# Side-chain swaps in a minibinder for a CRISPR-associated protein

A phenylalanine on a beta strand marked the site on this target, a CRISPR-associated protein from Bacillota. The starting design, a 66-residue minibinder, set a helix against that ring and ran one of its own strands alongside the target's. All structures and changes in binding described here came from computation on predicted interfaces, and none was measured.

Target sequence: MFINFSNHPSDAWGEVQLNAAMEYGDVMDVPFPAVNPYADKEEIHKVCDKYVAQIMNLNPSCVLCQGEFCVAYGVISALKKLGVKVVAACSERKSAERKVDDKIEKVSIFTFVQFREYE

Starting binder: HNRRRVRQLVTFRVPKSKMDEYGGDIDAYIDDLADEYGSSVEIKIYDDDDSGGLYYIVKIWYWEVV

Co-folded model of the target and the binder:
């Protein structure tokens, strides 16, 4: 299975990204949790352990992991030690600014490029 | 039958003072919107003609499964 451990549900993906994930298998969303900014080290470890166990029970072929830096790092590190491929979604940002009748207009287009493996 | 992905548009006004939370960096605000709405989005932001220069209009095109 391709496990989407992020805050971007796969229902909101464009077809290019969905097709890239499906090369690894069926896509399953595991929503990335809200992380308490007051949480101590022990609480962060417990959150990481919980999600690593949940993800491993789904027999992952590949895991997309993006979210709060401390939990994401802990989960990535643990999954890679277990021999699981872990990736990030890489996107291209194209932006333009123009002036129309003295008014500023900004347009930003975000486009999925690839999944890139964490090392 | 197959799930379909459709392009959705959301439009709203935001006070220009909202950018103060981003240190005046409108691109940082746009990055937060992109994080909320998904990995394949288009975001347009421009002055609201009807607000006396106090608001932006924000338009976001994003994907949704129906």
């Amino acid at each position: 299975m391709f496990i989407n451990f992020s805050n971007h549900p796969s229902d909101a993906w464009g077809e290019v990204q969905l097709n890239a994930a499906m090369e690894y298998g069926d896509v399953m969303d595991v929503p990335f949790p809200a992380v308490n900014p007051y949480a101590d080290k022990e609480e962060i470890h417990k959150v990481c352990d919980k999600y690593v166990a949940q993800i491993m029970n789904l027999n992952p072929s590949c895991v997309l992991c993006q979210g709060e830096f401390c939990v994401a790092y802990g989960v990535i590190s643990a999954l890679k030690k277990l021999g699981v491929k872990v990736v990030a979604a890489c996107s291209e940002r194209k932006s333009a600014e123009r002036k129309v009748d003295d008014k500023i207009e900004k347009v930003s287009i975000f486009t999925f490029v690839q999944f890139r493996e964490y090392e | 039958h197959n799930r379909r992905r459709v392009r959705q548009l959301v439009t709203f006004r935001v006070p220009k003072s909202k950018m103060d939370e981003y240190g005046g960096d409108i691109d940082a605000y746009i990055d937060d919107l992109a994080d909320e709405y998904g990995s394949s989005v288009e975001i347009k932001i421009y002055d609201d003609d009807d607000s006396g220069g106090l608001y932006y209009i924000v338009k976001i095109w994003y994907w949704e499964v129906v």

The phenylalanine, target F110, was covered by binder I30, A34 and V41. On the binder's second strand, I43 and I45 made backbone hydrogen bonds to target S108 and K106, while D27 and D31 on its second helix formed salt bridges with target R93. Each round applied swaps to the template, meaning the best binder so far, and was judged against it.

## Round 1: K to Y at position 44 and W to E at position 63

Swapping K to Y at position 44 and W to E at position 63 made predicted binding weaker, and the template was kept. Binder K44 had lain against target E105 and V107, forming a salt bridge with E105, while W63 on the third strand had covered target A12, W13 and G14. The variant could not be placed reliably. Losing either the charge pair or the broad aromatic surface could have hurt, and this round did not separate them.

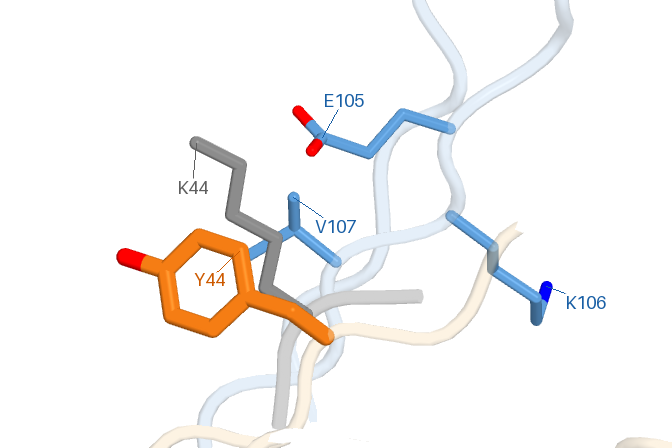
K to Y at position 44 beside target E105, K106 and V107, with the old side chain gray, the new one orange and target residues blue. Only one of the repeated predictions is pictured each time, with dashes for its possible hydrogen bonds; the text goes by what most predictions agree on, which may be fewer bonds.

## Round 2: D to S at position 47

The calculation disfavored D to S at position 47, so the swap was dropped. Binder D47, on the second strand, had rested against target K103. Serine is shorter and neutral, so it may have suited that positive neighbor less well, although there was no dependable pose to check this against.

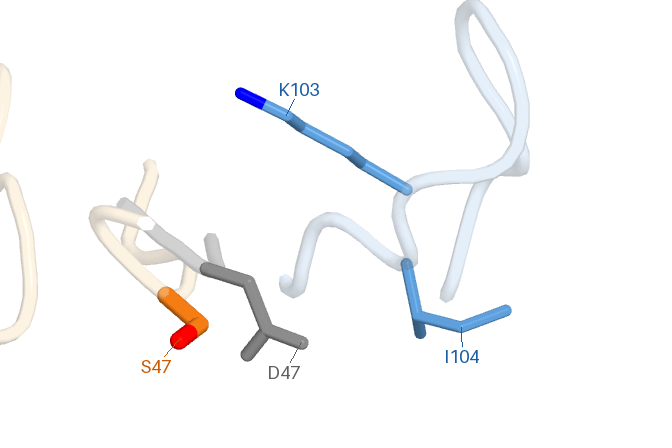
D to S at position 47, with target K103 and I104.

## Round 3: S to P at position 39

With S to P at position 39, predicted binding was much stronger, and this variant became the template. In the loop before the binder's second strand, serine had hydrogen-bonded to target Q17. Proline instead nestled against target H8, A12 and W13. New hydrogen bonds also linked binder R5 to the backbone of target A12, the backbone of binder G38 to target H8, and binder D47 to the backbone of target I104. The ring probably offered a better nonpolar fit while stiffening the loop in a useful shape.

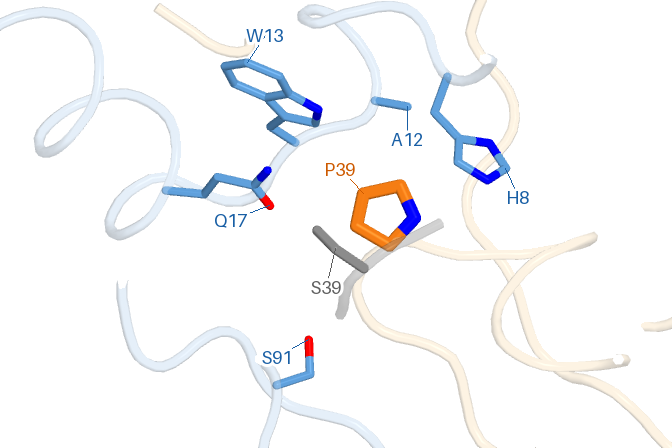
S to P at position 39, with target H8, A12, W13 and Q17.

## Round 4: S to P at position 40

S to P at position 40 was heavily disfavored by the calculation and was discarded. Binder S40 had only grazed target F110, so lost side-chain contact hardly explained why the variant had no reliable pose. Proline restricts backbone angles and removes the amide hydrogen, constraints that may have suited position 39 but distorted the loop one residue later.

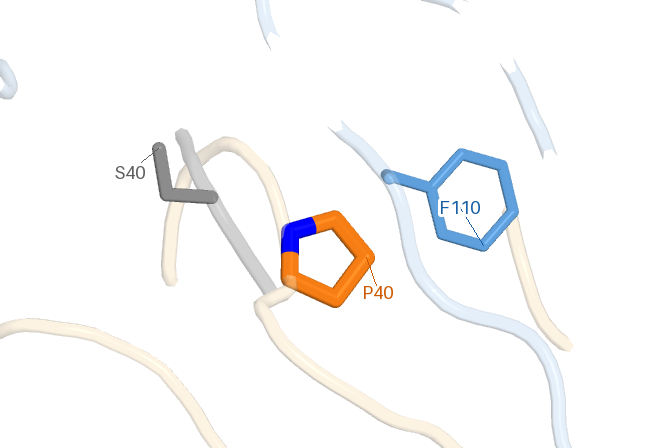
S to P at position 40 near target F110, with the variant laid onto the template's pose.

## Round 5: R to F at position 5

Predicted binding weakened with R to F at position 5, leaving the template unchanged. Binder R5, in the N-terminal loop, had touched target A12 and hydrogen-bonded to its backbone. Phenylalanine lay against target N7, H8, P9, D29 and P31 in a shifted pose. Binder R3 and S40 gained hydrogen bonds to target Y51 and H8, respectively, but binder D35 and G38 lost theirs to H8, and binder P39 left target A12. The bulky ring may have fitted awkwardly, though the contacts alone did not settle the cause.

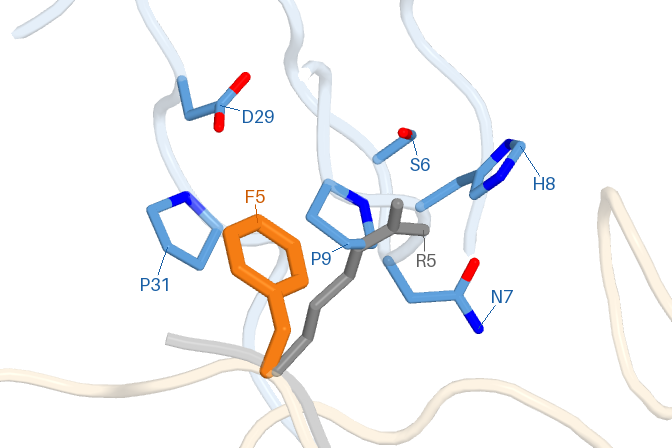
R to F at position 5 among target N7, H8, P9, D29 and P31, with the old binder laid onto the new pose.

## Round 6: H to Q at position 1

H to Q at position 1 left predicted binding about the same and was not adopted. Binder H1 had touched target L18, whereas glutamine found no lasting partner. A hydrogen bond from binder D47 to the backbone of target I104 also disappeared. Chain ends are often mobile, which may explain why the terminal contact mattered little.

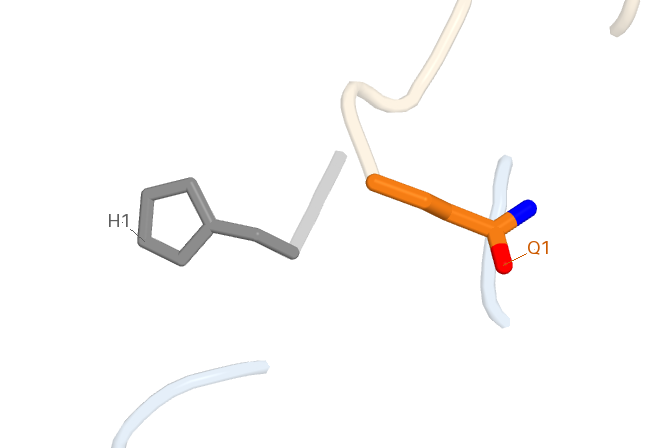
H to Q at position 1, with the old binder laid onto the new pose and no target residue near enough to draw.

## Round 7: L to V at position 9

The calculation was essentially indifferent to L to V at position 9, and the template kept its leucine. Neither side chain, on the binder's first strand, made persistent contact with the target, so this conservative swap probably left the interface undisturbed.

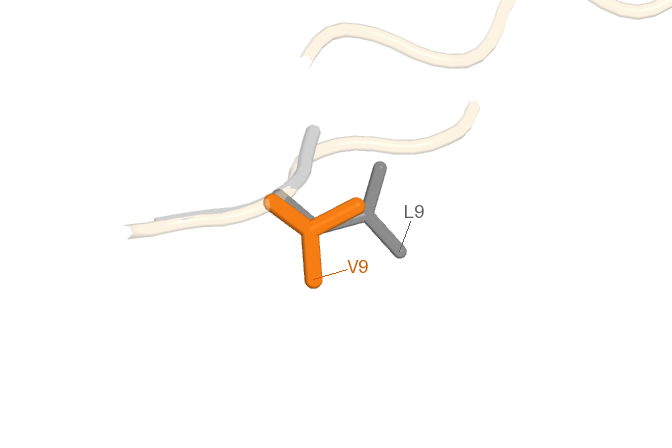
L to V at position 9, with no target residue close enough to show.

## Round 8: V to A at position 41

V to A at position 41 gave much weaker predicted binding and was rejected. Binder V41, just before the second strand, had pressed against target F110 and shared a backbone hydrogen bond with it. The alanine variant could not be positioned with confidence. Alanine can make the same backbone bond, which suggests that valine's branched shape helped seat this segment.

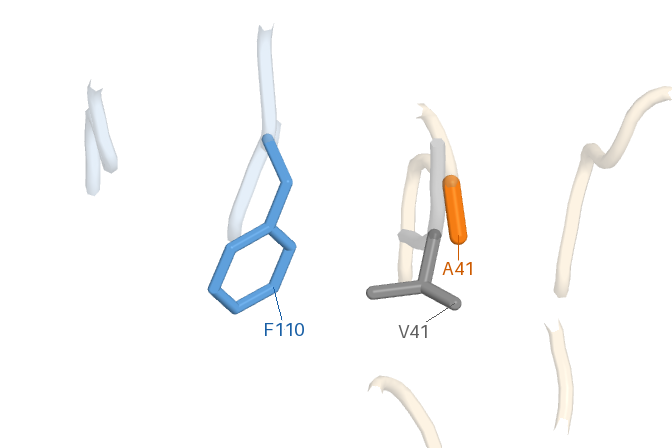
V to A at position 41, beside target F110.

## Round 9: K to P at position 44

The calculation strongly disfavored K to P at position 44, so the lysine stayed. Binder K44 had contacted target V107 and paired its charge with target E105, and no trustworthy pose emerged without it. Besides removing the charge, proline probably distorted the strand between binder I43 and I45, both of which bonded to the target's backbone.

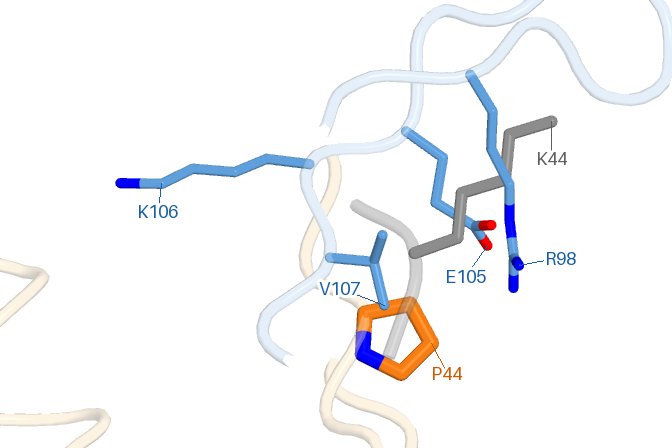
K to P at position 44, with target R98, E105, K106 and V107.

## Round 10: R to N at position 5 and G to Q at position 38

Together, R to N at position 5 and G to Q at position 38 made predicted binding far weaker, and neither was kept. Binder R5 had engaged target A12, and the backbone of binder G38 had hydrogen-bonded to target H8. With the variant's placement uncertain and two loops altered, this round alone could not assign the loss.

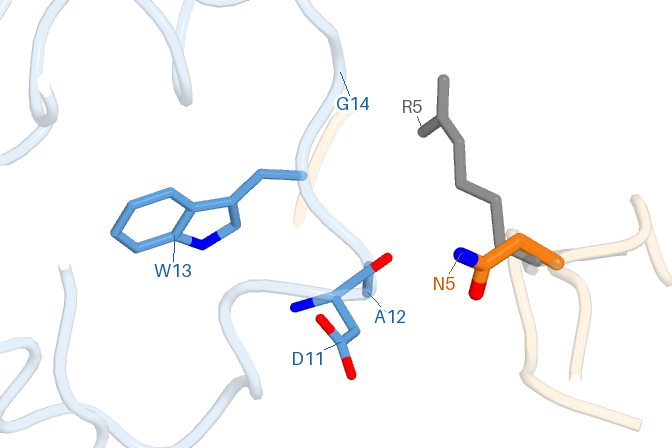
R to N at position 5 near target D11, A12, W13 and G14, with the variant laid onto the template's pose.

## Round 11: G to Q at position 38

On its own, G to Q at position 38 also left predicted binding far weaker, and the template stood. Again the pose was unresolved, so this swap was sufficient for a loss like that of round 10. Glycine adopts backbone angles that other residues find costly, and the binder loop facing target H8 may have needed that freedom or lacked room for a side chain.

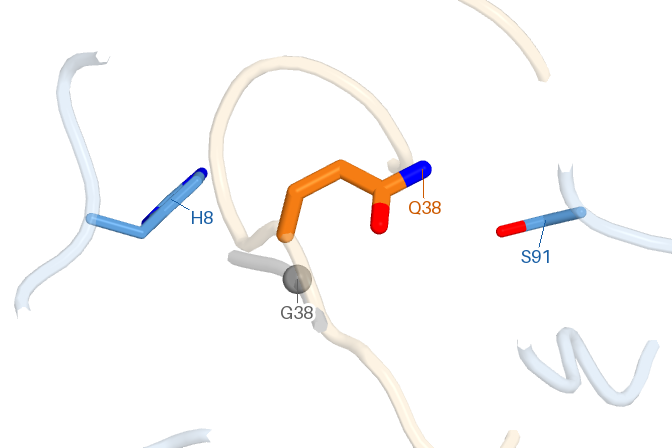
G to Q at position 38 near target H8 and S91, with the variant laid onto the template's pose.

## Round 12: D to F at position 47

D to F at position 47 was disfavored by the calculation and set aside. Binder D47 had contacted target K103 and bonded to the backbone of target I104 through both its backbone and its side chain. Phenylalanine merely brushed I104. Elsewhere, binder R5 moved from target A12 to S10 and D11, binder R3 gained a salt bridge with D11, and binder G38 lost its bond to target H8. Taken with the serine result, this suggested a preference for aspartate's negative, hydrogen-bond-accepting group.

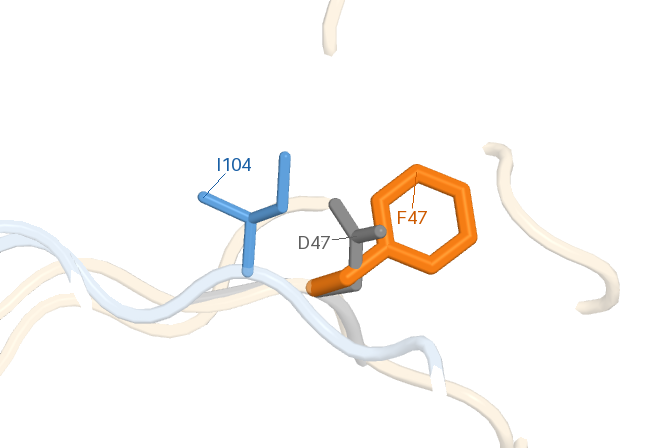
D to F at position 47 beside target I104, with the old binder laid onto the new pose.

## Round 13: R to P at position 5

Predicted binding grew stronger with R to P at position 5, which joined P39 in the template. The pose shifted, and arginine's contacts with target A12 gave way to proline resting on target N7, P9 and P31. Binder N2 reached target P31, while binder R4 met target P9 and formed a salt bridge with D11. As in round 5, binder D35 and G38 lost their bonds to target H8 and binder P39 left target A12, so those losses could not explain the opposite outcomes. The compact ring may have fitted better than phenylalanine while orienting R4 toward its partner.

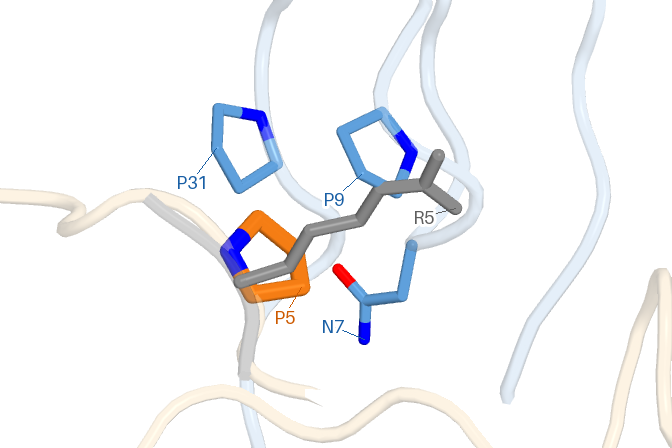
R to P at position 5 against target N7, P9 and P31, with the old binder laid onto the new pose.

## Round 14: E to K at position 42 and V to L at position 65

The calculation favored E to K at position 42 combined with V to L at position 65, and both entered the template. On the second strand, lysine lay across target V107 and I109 as glutamate had. Near the binder's C-terminus, valine had skimmed target N7, P31 and F32, whereas leucine settled onto P31, which binder N2 no longer touched. Leucine's longer reach or the reversed charge at position 42 could have helped, but neither was tested alone.

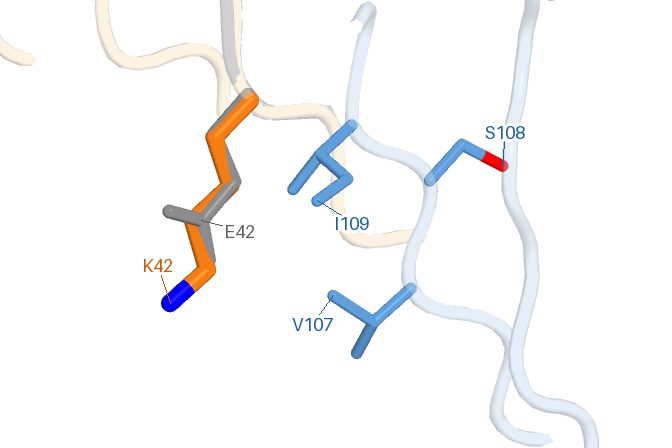
E to K at position 42, with target V107, S108 and I109.

## Round 15: V to L at position 41

After V to L at position 41, predicted binding was much weaker, so valine was retained. Both residues contacted target F110, and leucine restored a backbone hydrogen bond to it that the template by then lacked. Binder I30 gained contact with target S108, while binder I45 lost its side-chain contact with target K106. These modest changes did not account for so large a drop. Since both alanine and leucine fared badly, the position probably required valine's particular size and branching.

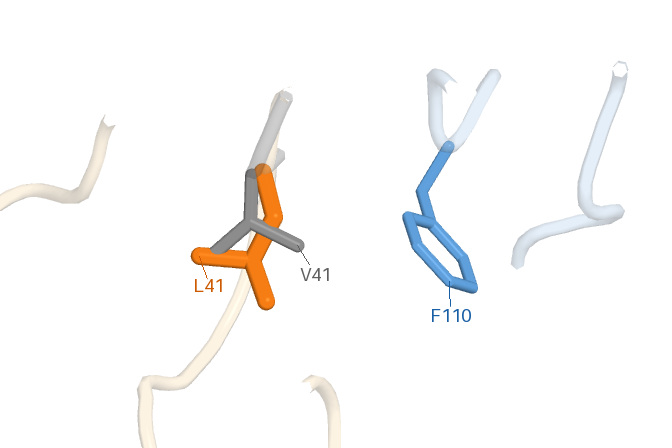
V to L at position 41, beside target F110.

## Round 16: D to A at position 27

D to A at position 27 was sharply disfavored by the calculation and was not carried forward. From the second helix, binder D27 had formed salt bridges with target R93 and K106. The variant had no convincing placement, plausibly because alanine offered nothing to those positive charges.

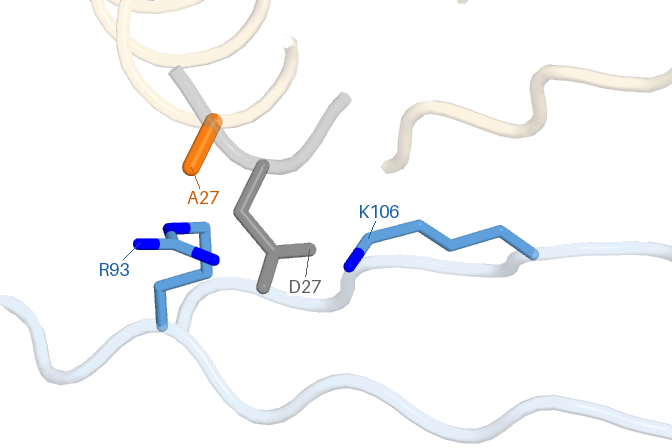
D to A at position 27, with target R93 and K106.

## The resulting design

The best design came from round 14, with predicted binding much stronger than at the start and a confidently modelled interface. It carried R to P at position 5, S to P at position 39, E to K at position 42 and V to L at position 65.

Final binder: HNRRPVRQLVTFRVPKSKMDEYGGDIDAYIDDLADEYGPSVKIKIYDDDDSGGLYYIVKIWYWELV

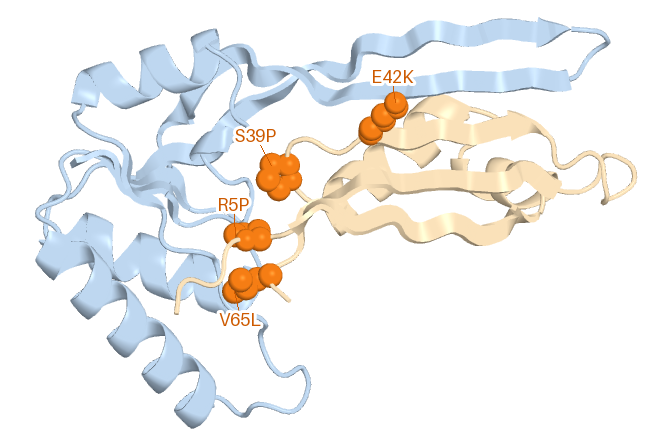
The final complex, with the target pale blue, the binder pale orange and side chains that differ from the start as orange spheres.

## What the target wanted from a binder

The predictions favored a binder strand paired with the target's through I43 and I45, with nonpolar I30, A34 and V41 around target F110. They also favored complementary charges: aspartate at binder position 27 for target R93 and K106, and aspartate at 47 beside target K103. Lysine at 44 suited target E105, although its charge was never tested cleanly.

Near the target's N-terminal region, the calculation preferred proline at binder position 39, against target H8, and at position 5, against target N7 and P31. Binder W63 supplied a broad aromatic surface there, and binder K42 and L65 were favored as a pair. The swaps at positions 1 and 9 made little difference.

The predictions argued against proline at binder positions 40 and 44, phenylalanine at 5, glutamine in place of G38, neutral residues at 27 and 47, and either shrinking or enlarging the valine at 41.